# Side-chain changes in a minibinder against a bacterial deaminase

The target is bacterial 2-iminobutanoate/2-iminopropanoate deaminase.

Target sequence: MPRSVVSDPAAPEPVGPYSHAASGSGALLHLSGQTPIDPATQRLVEGDVEVQTRQVFANLGSVLAAAGRGFDDVVKVNVYLTDMADFAAMNAVYATMFTAPYPARTTVAVAGLPLGARVEIELIAGEHG

Starting binder: SMTDDEVREGLARLGDRMISEPYERAHVRRAAARVPMTPSALITALMIIDLFVEDPEKARIVQGEIAALRGIRDDAEFRRALEAFLREQLA

Predicted structure:
């Protein structure tokens, strides 16, 4: 397993597919945040937040793959939503991208995202071992 | 055995077979075209395909290959398994 995680029973129990802390090995790769832009058109894909989240992960996956890495190397995820009501739909896609032990995660609502995107996600990955 | 470019084209053609939406197929083709031959990157290319598969039967096929490849630690065995899968699906 490329991720090592910390679980602290004195901290609040995670309520989703994330760990209290996660670390990887080797040099960190910091990925720029991705919005649900189709790279061919430079426009947002049409669809609900679930469709937008799938496109965001596809964009992130393309960057990871180009670096010779994968989602199993991810140690931290930052999720930015424009409306916390979209959390469950985002998380349904998110949960398919990772297996235990999970990356650390922050999820927040922000005042806005580029082009009116409903979701943006950024990753930090370690090296594959 | 397949060359690296044949693997890349195999992944692109797999996307064409599994995904109905043209812009999603185009995304897969772009990602596959330059994919490095590392196990992590090749699994990630399959995961990008899986993100866009709507048909549950096709999703199970792709997800099954991802799971099988994750169980392989030897790079030569990994490559042979991926190539066999691509030949079977594209036959």
């Amino acid at each position: 397993m490329p991720r090592s995680v910390v679980s602290d029973p004195a901290a609040p129990e995670p309520v989703g597919p994330y760990s209290h802390a996660a670390s990887g090995s080797g040099a960190l790769l910091h990925l720029s945040g991705q919005t649900p832009i189709d790279p061919a058109t430079q426009r947002l894909v049409e669809g609900d937040v679930e469709v937008q989240t799938r496109q965001v992960f596809a964009n992130l996956g393309s960057v990871l793959a180009a670096a010779g890495r994968g989602f199993d190397d991810v140690v931290k995820v930052n999720v930015y939503l424009t409306d916390m009501a979209d959390f469950a739909a985002m998380n349904a896609v998110y949960a398919t991208m990772f297996t235990a032990p999970y990356p650390a995660r922050t999820t927040v609502a922000v005042a806005g995202l580029p082009l009116g995107a409903r979701v943006e996600i950024e990753l930090i990955a370690g090296e594959h071992g | 055995s397949m060359t690296d470019d044949e693997v890349r084209e195999g992944l692109a053609r797999l996307g064409d077979r599994m995904i109905s939406e043209p812009y999603e197929r185009a995304h897969v083709r772009r990602a596959a075209a330059r994919v490095p031959m590392t196990p992590s990157a090749l699994i990630t290319a399959l995961m990008i395909i899986d993100l866009f598969v709507e048909d549950p039967e096709k999703a199970r096929i792709v997800q099954g290959e991802i799971a099988a490849l994750r169980g392989i630690r030897d790079d030569a065995e990994f490559r042979r398994a991926l190539e066999a899968f691509l030949r079977e699906q594209l036959a």

All structures and binding outcomes here are computed predictions, not laboratory measurements.

## 1. R70Q

Arg70, in the binder's fourth helix, forms a salt bridge with target Asp72. With glutamine there, the design scores below the starting binder, which stays the best design so far. Gln70 only grazes Asp72, so losing the charge pair is the likely cost.

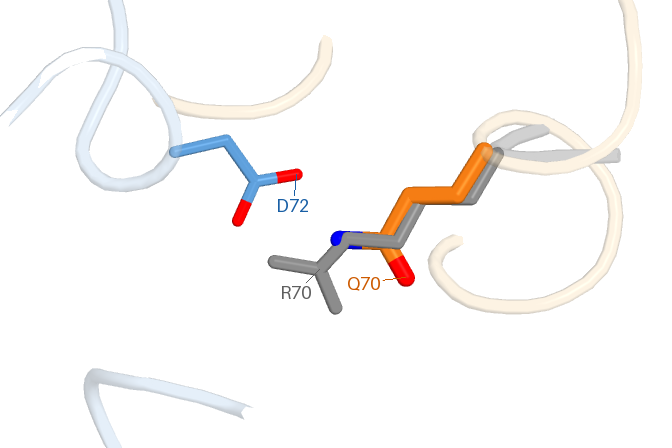
R70Q beside target Asp72, with the old side chain gray, the new one orange and target residues blue. Here and below, any dashes link polar atoms that lie close in one sampled model; the text goes by what most predictions agree on, which may be fewer bonds.

## 2. A41Q

Binder Ala41, in helix 3, rests against target Ala65 and Gly68. Glutamine is predicted to be severely damaging and is dropped. The complex cannot be modelled reliably, but a long side chain probably has no room where a methyl group meets the target so closely.

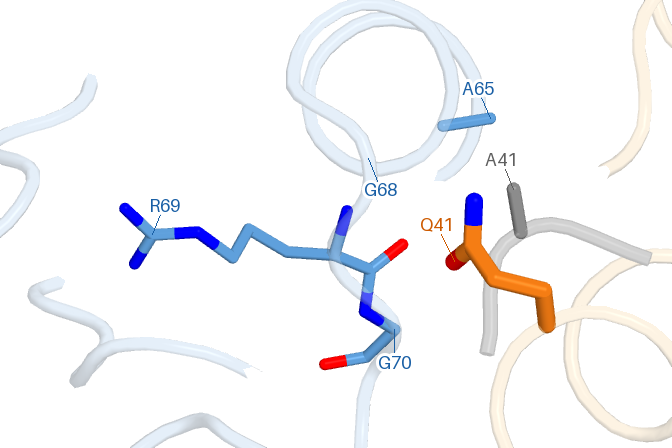
A41Q with target Ala65, Gly68, Arg69 and Gly70.

## 3. H27F

His27, in binder helix 2, touches target Pro39, Ala58 and Asn59, and hydrogen-bonds to Gln55, Ser62 and the Ala58 backbone. Phenylalanine is predicted to boost binding, making this the best design so far.

Phe27 lies against target Pro39, Ala58, Asn59 and Ser62 without those hydrogen bonds, while binder Pro36 loses touch with target Gly68. A nonpolar side chain may suit this spot because burying histidine means stripping water from its polar atoms.

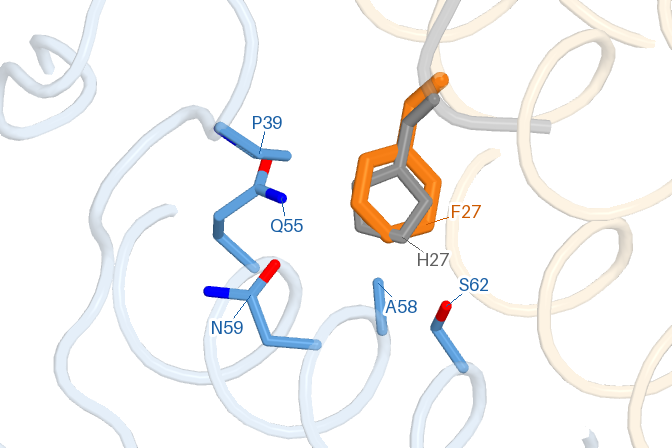
H27F among target Pro39, Gln55, Ala58, Asn59 and Ser62.

## 4. M47I+I48W

In binder helix 3, Met47 contacts target Phe71 and Met97, and Ile48 sits by target Ala58 and Gly61. The pair scores far below the best design so far and is discarded. No dependable binding arrangement emerges. Tryptophan could crowd the target helix, or branched isoleucine could fit poorly in methionine's place; the effects cannot be separated.

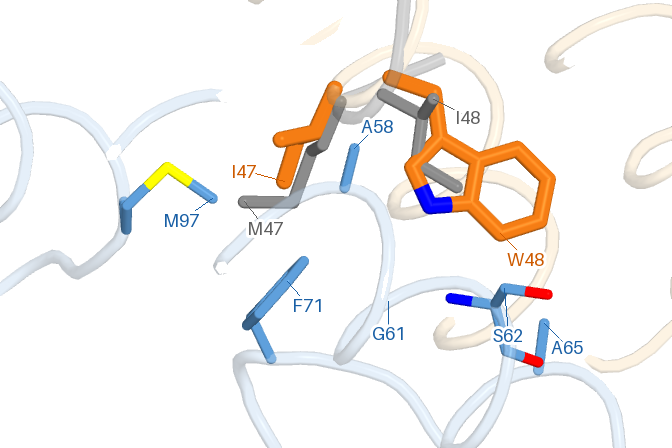
M47I+I48W with target Ala58, Gly61, Phe71 and Met97.

## 5. P36E

Pro36, in the binder loop before helix 3, touches target Ala65 and Ala66. Glutamate is predicted to be advantageous and is carried forward alongside H27F.

Glu36 makes a backbone-to-backbone hydrogen bond with target Ala65 and touches Gly68. Proline lacks an amide hydrogen and restricts the chain, so removing it plausibly lets the loop settle against the target. Binder Val35 now reaches target Ala65, and binder Thr38 leans on Gly68. Binder Ser40 switches its hydrogen bond from target His128 to Asp73, while binder Thr44 loses its contact with Ala65 and its bond to the Arg69 backbone.

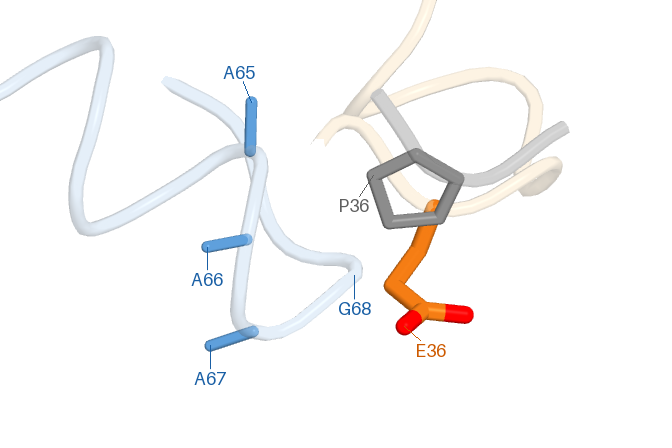
P36E next to target Ala65, Ala66, Ala67 and Gly68.

## 6. L51E

Binder Leu51, in helix 3, nestles among target Arg54, Phe57, Ala58 and Met97. Glutamate is predicted to diminish binding, so leucine stays. Glu51 still touches Phe57 and Met97 and hydrogen-bonds to the Ala58 backbone, but loses Arg54. Putting a charge in this largely hydrophobic site probably costs more than the bond repays.

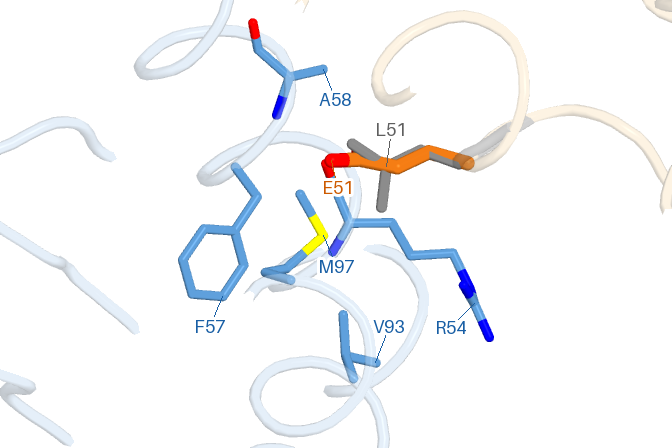
L51E with target Arg54, Phe57, Ala58 and Met97.

## 7. Y23R+E24H

Both positions are in binder helix 2. Tyr23 now only brushes target Asp38, Val45 and Gln55, and Glu24 has no lasting contact with the target. This design scores above the best design so far and replaces it.

Arg23 forms a salt bridge with target Asp38 and lies against Val45, while His24 remains unengaged. Binder Leu51 also gains a backbone hydrogen bond to target Arg54. The new charge pair is a plausible explanation, but neither change is tested alone.

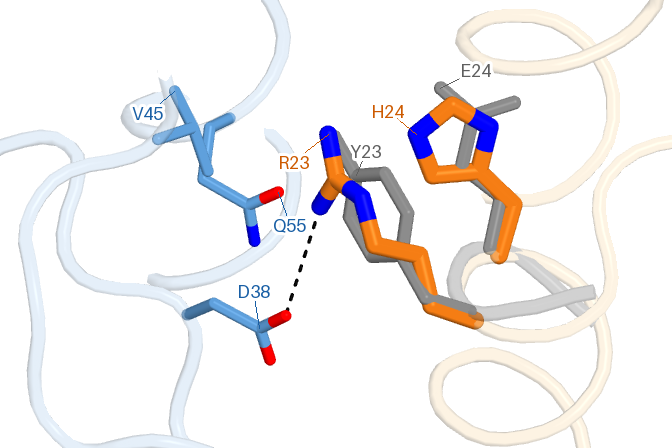
Y23R+E24H near target Asp38, Val45 and Gln55.

## 8. A41P+F52Y

In binder helix 3, Ala41 meets target Ala65 and Gly68, and Phe52 meets target Ala58. Together the changes are predicted to be damaging, and neither is kept.

Pro41 adds contact with target Arg69, and Tyr52 adds a hydrogen bond to target Gln55. However, binder Thr38 loses its hold on Gly68, including the hydrogen bond, and binder Ser40 leaves Arg69. Proline may disturb the start of the helix, though tyrosine's share is unknown.

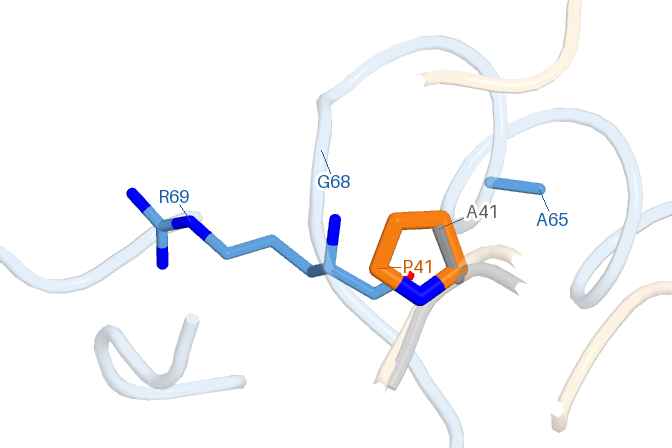
A41P with target Ala65, Gly68 and Arg69.

## 9. L51E

With Arg23 and His24 in place, binder Leu51 has its backbone bond to target Arg54 and contacts Arg54, Phe57, Ala58 and Met97. Glutamate again scores below the best design so far and is set aside. This time it retains only Met97, reinforcing the idea that the site disfavors a carboxylate.

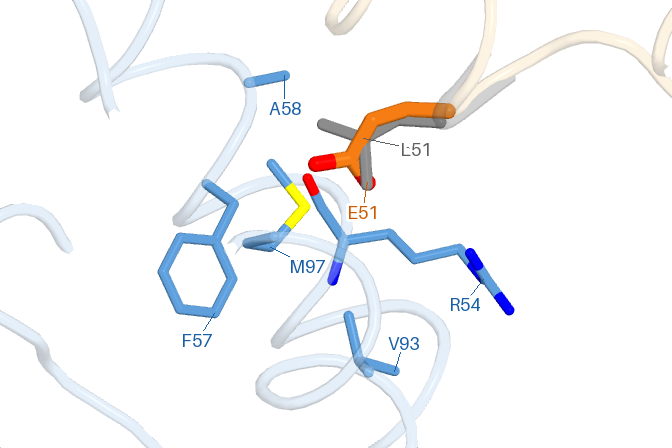
L51E amid target Arg54, Phe57, Ala58, Val93 and Met97.

## 10. L51I

Here the same binder leucine, seated against target Arg54, Phe57, Ala58 and Met97, becomes isoleucine. The change is predicted to be tolerated, with no clear gain, so Leu51 remains. Ile51 keeps those neighbors but not the backbone hydrogen bond, suggesting that aliphatic character and size matter more than that bond.

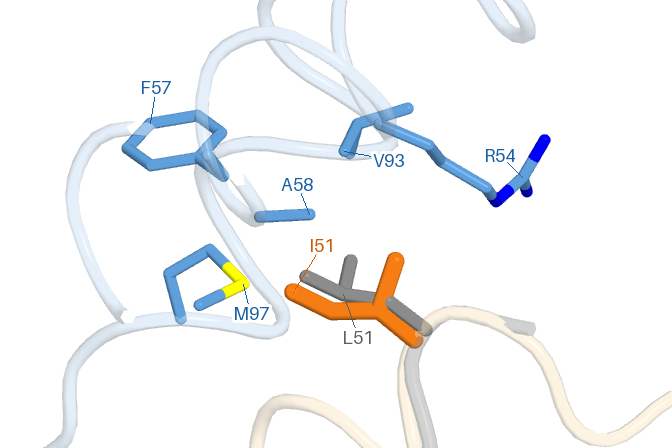
L51I with target Arg54, Phe57, Ala58 and Met97.

## 11. S40N

Ser40, at the start of binder helix 3, touches target Arg69 and His128 and hydrogen-bonds to Asp73. Asparagine leaves predicted binding essentially unchanged and is not adopted. Asn40 gives up Arg69 and His128 but preserves the Asp73 bond, and binder Ala31 reaches target Ser62. Either small polar residue seems adequate.

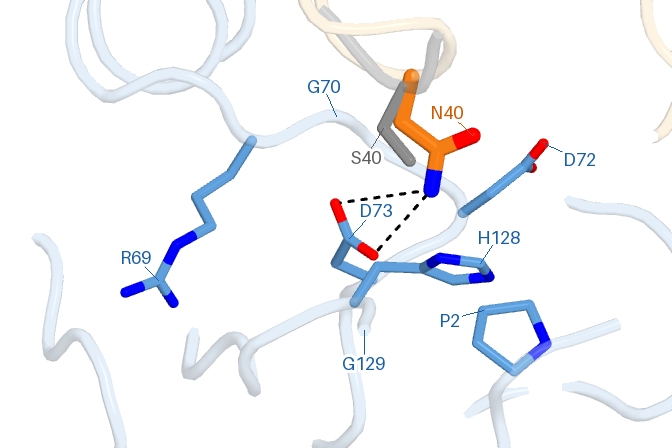
S40N near target Arg69, Asp72, Asp73 and His128.

## 12. E36Q

Binder Glu36 bonds through its backbone to target Ala65 and touches Gly68. The glutamine version scores about level with the best design so far, which keeps Glu36. Gln36 holds both interactions and adds target Ala66, while binder Ala31 meets target Ser62. The earlier gain therefore probably owes more to removing proline than to adding charge.

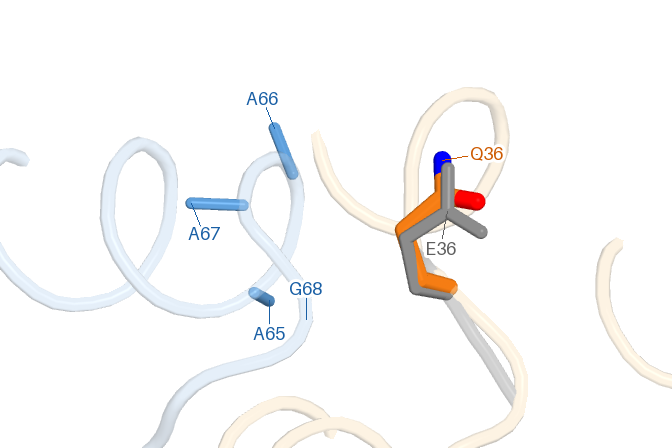
E36Q beside target Ala65, Ala66 and Gly68.

## 13. A41T

Threonine replaces binder Ala41 against target Ala65 and Gly68. It is predicted to diminish binding and is not kept. Thr41 touches the same residues, but binder Val35 and Glu36 lose their contacts, including the backbone bond to Ala65. Even modest extra bulk appears to lever the loop away, consistent with the results for glutamine and the proline-containing pair.

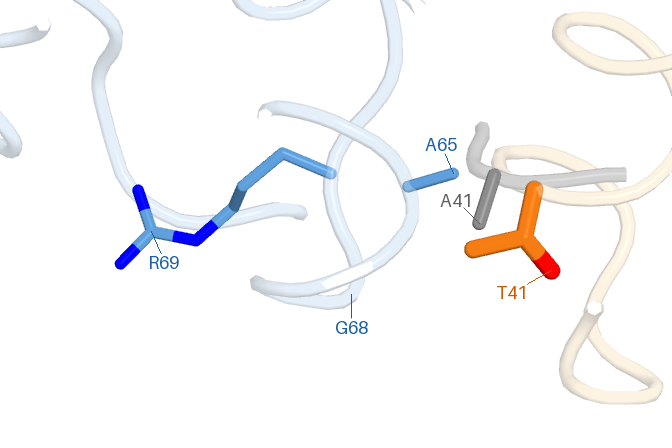
A41T with target Ala65, Gly68 and Arg69.

## 14. R73Q

Arg73, in a binder loop, has only glancing contact with target Met1. Glutamine is predicted to be neutral, and the design is left as it was. Gln73 finds no regular partner, so this position likely contributes little.

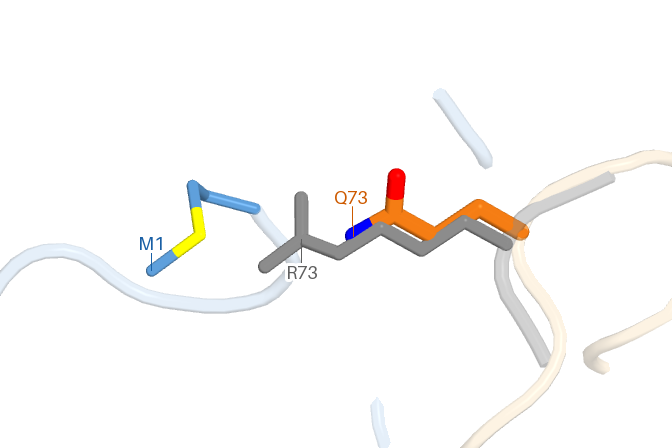
R73Q near target Met1.

## 15. T44W+M47L

In binder helix 3, Thr44 touches target Gly61 and Phe71 and hydrogen-bonds to the Phe71 backbone, while Met47 contacts Phe71 and Met97. The combination is predicted to be highly damaging and is abandoned. The modelled complex is too uncertain to read contacts from. Tryptophan is probably too large for threonine's space, but leucine may contribute too.

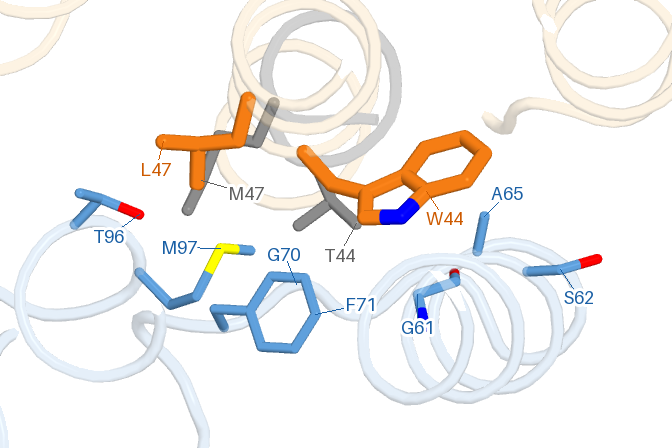
T44W+M47L with target Gly61, Ala65, Phe71 and Met97.

## 16. F27I

Binder Phe27 covers target Pro39, Ala58, Asn59 and Ser62. Isoleucine scores roughly the same, so phenylalanine stays. Ile27 merely skims target Asp38, Gln55 and Ala58, but binder Arg30, Ala31 and Glu36 pick up target Pro39, Ser62 and Ala66, respectively. These contacts may compensate, and the aromatic ring appears dispensable.

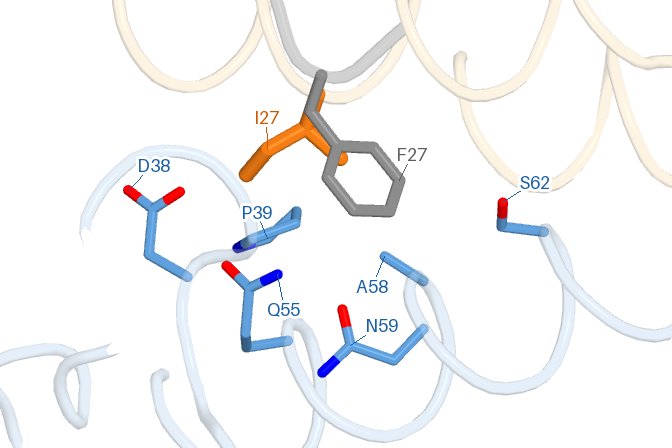
F27I among target Asp38, Pro39, Gln55, Ala58, Asn59 and Ser62.

## 17. I48V

Binder Ile48, in helix 3, rests on target Gly61. Valine is predicted to be tolerated without improving binding, and is not carried forward. Val48 touches both Ala58 and Gly61, so a slightly smaller hydrophobic residue seems sufficient against this flat stretch of helix.

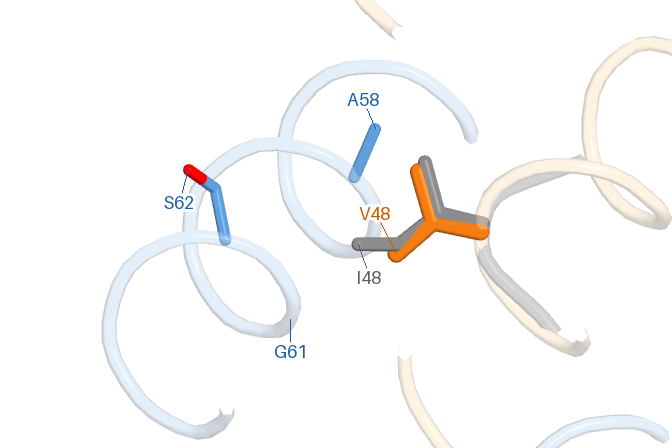
I48V facing target Ala58, Gly61 and Ser62.

## 18. L51F

Phenylalanine takes over from binder Leu51 at target Arg54, Phe57, Ala58 and Met97. The design scores far below the best design so far, and leucine is retained. Phe51 loses Arg54, including the backbone bond, but keeps the other neighbors. Since isoleucine loses that bond harmlessly, the contacts do not fully explain the drop; the ring may simply be too bulky.

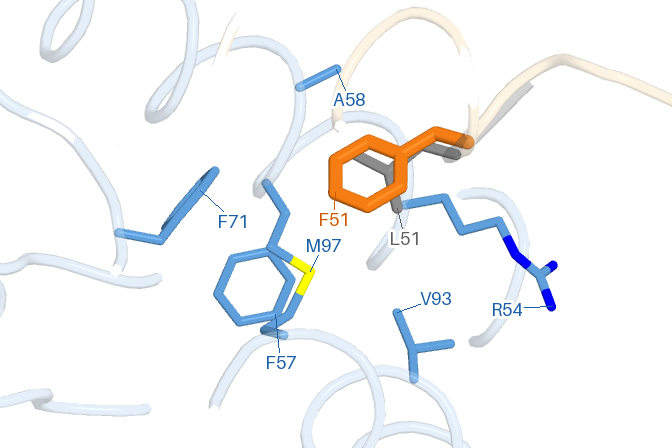
L51F with target Arg54, Phe57, Ala58, Phe71 and Met97.

## What the predictions favor for this target

The best design overall is design 7, carrying Y23R+E24H+H27F+P36E. It scores far above the starting binder, and its interface is modelled with confidence.

Final binder: SMTDDEVREGLARLGDRMISEPRHRAFVRRAAARVEMTPSALITALMIIDLFVEDPEKARIVQGEIAALRGIRDDAEFRRALEAFLREQLA

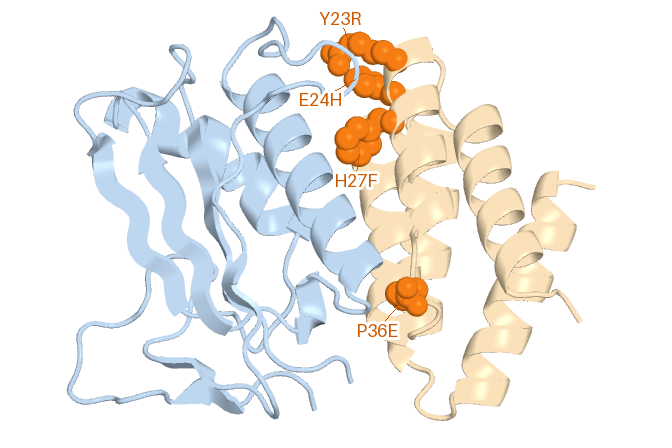
The final complex, with the target pale blue, the binder pale orange and the changed side chains as orange spheres.

The predictions favor a close fit of binder helix 3 against the target surface spanning Arg54 to Phe71, together with Met97. Binder position 41 does best as alanine, position 48 accepts isoleucine or valine, and position 51 wants leucine or isoleucine. Thr44 and Met47 are best retained against target Phe71, although they were changed only in pairs.

Around that core, the models prefer a nonpolar residue at binder position 27, and glutamate or glutamine over proline at 36, where the backbone can bond to target Ala65. Serine or asparagine at 40 can hydrogen-bond to target Asp73. Binder Arg70 pairs usefully with target Asp72, and Arg23 pairs with target Asp38, though its benefit is seen only together with His24.

The predictions argue against enlarging binder position 41, placing a carboxylate or an aromatic ring at 51, and neutralizing Arg70. Tryptophan at 44 or 48 is also suspect, since both designs containing it score very poorly.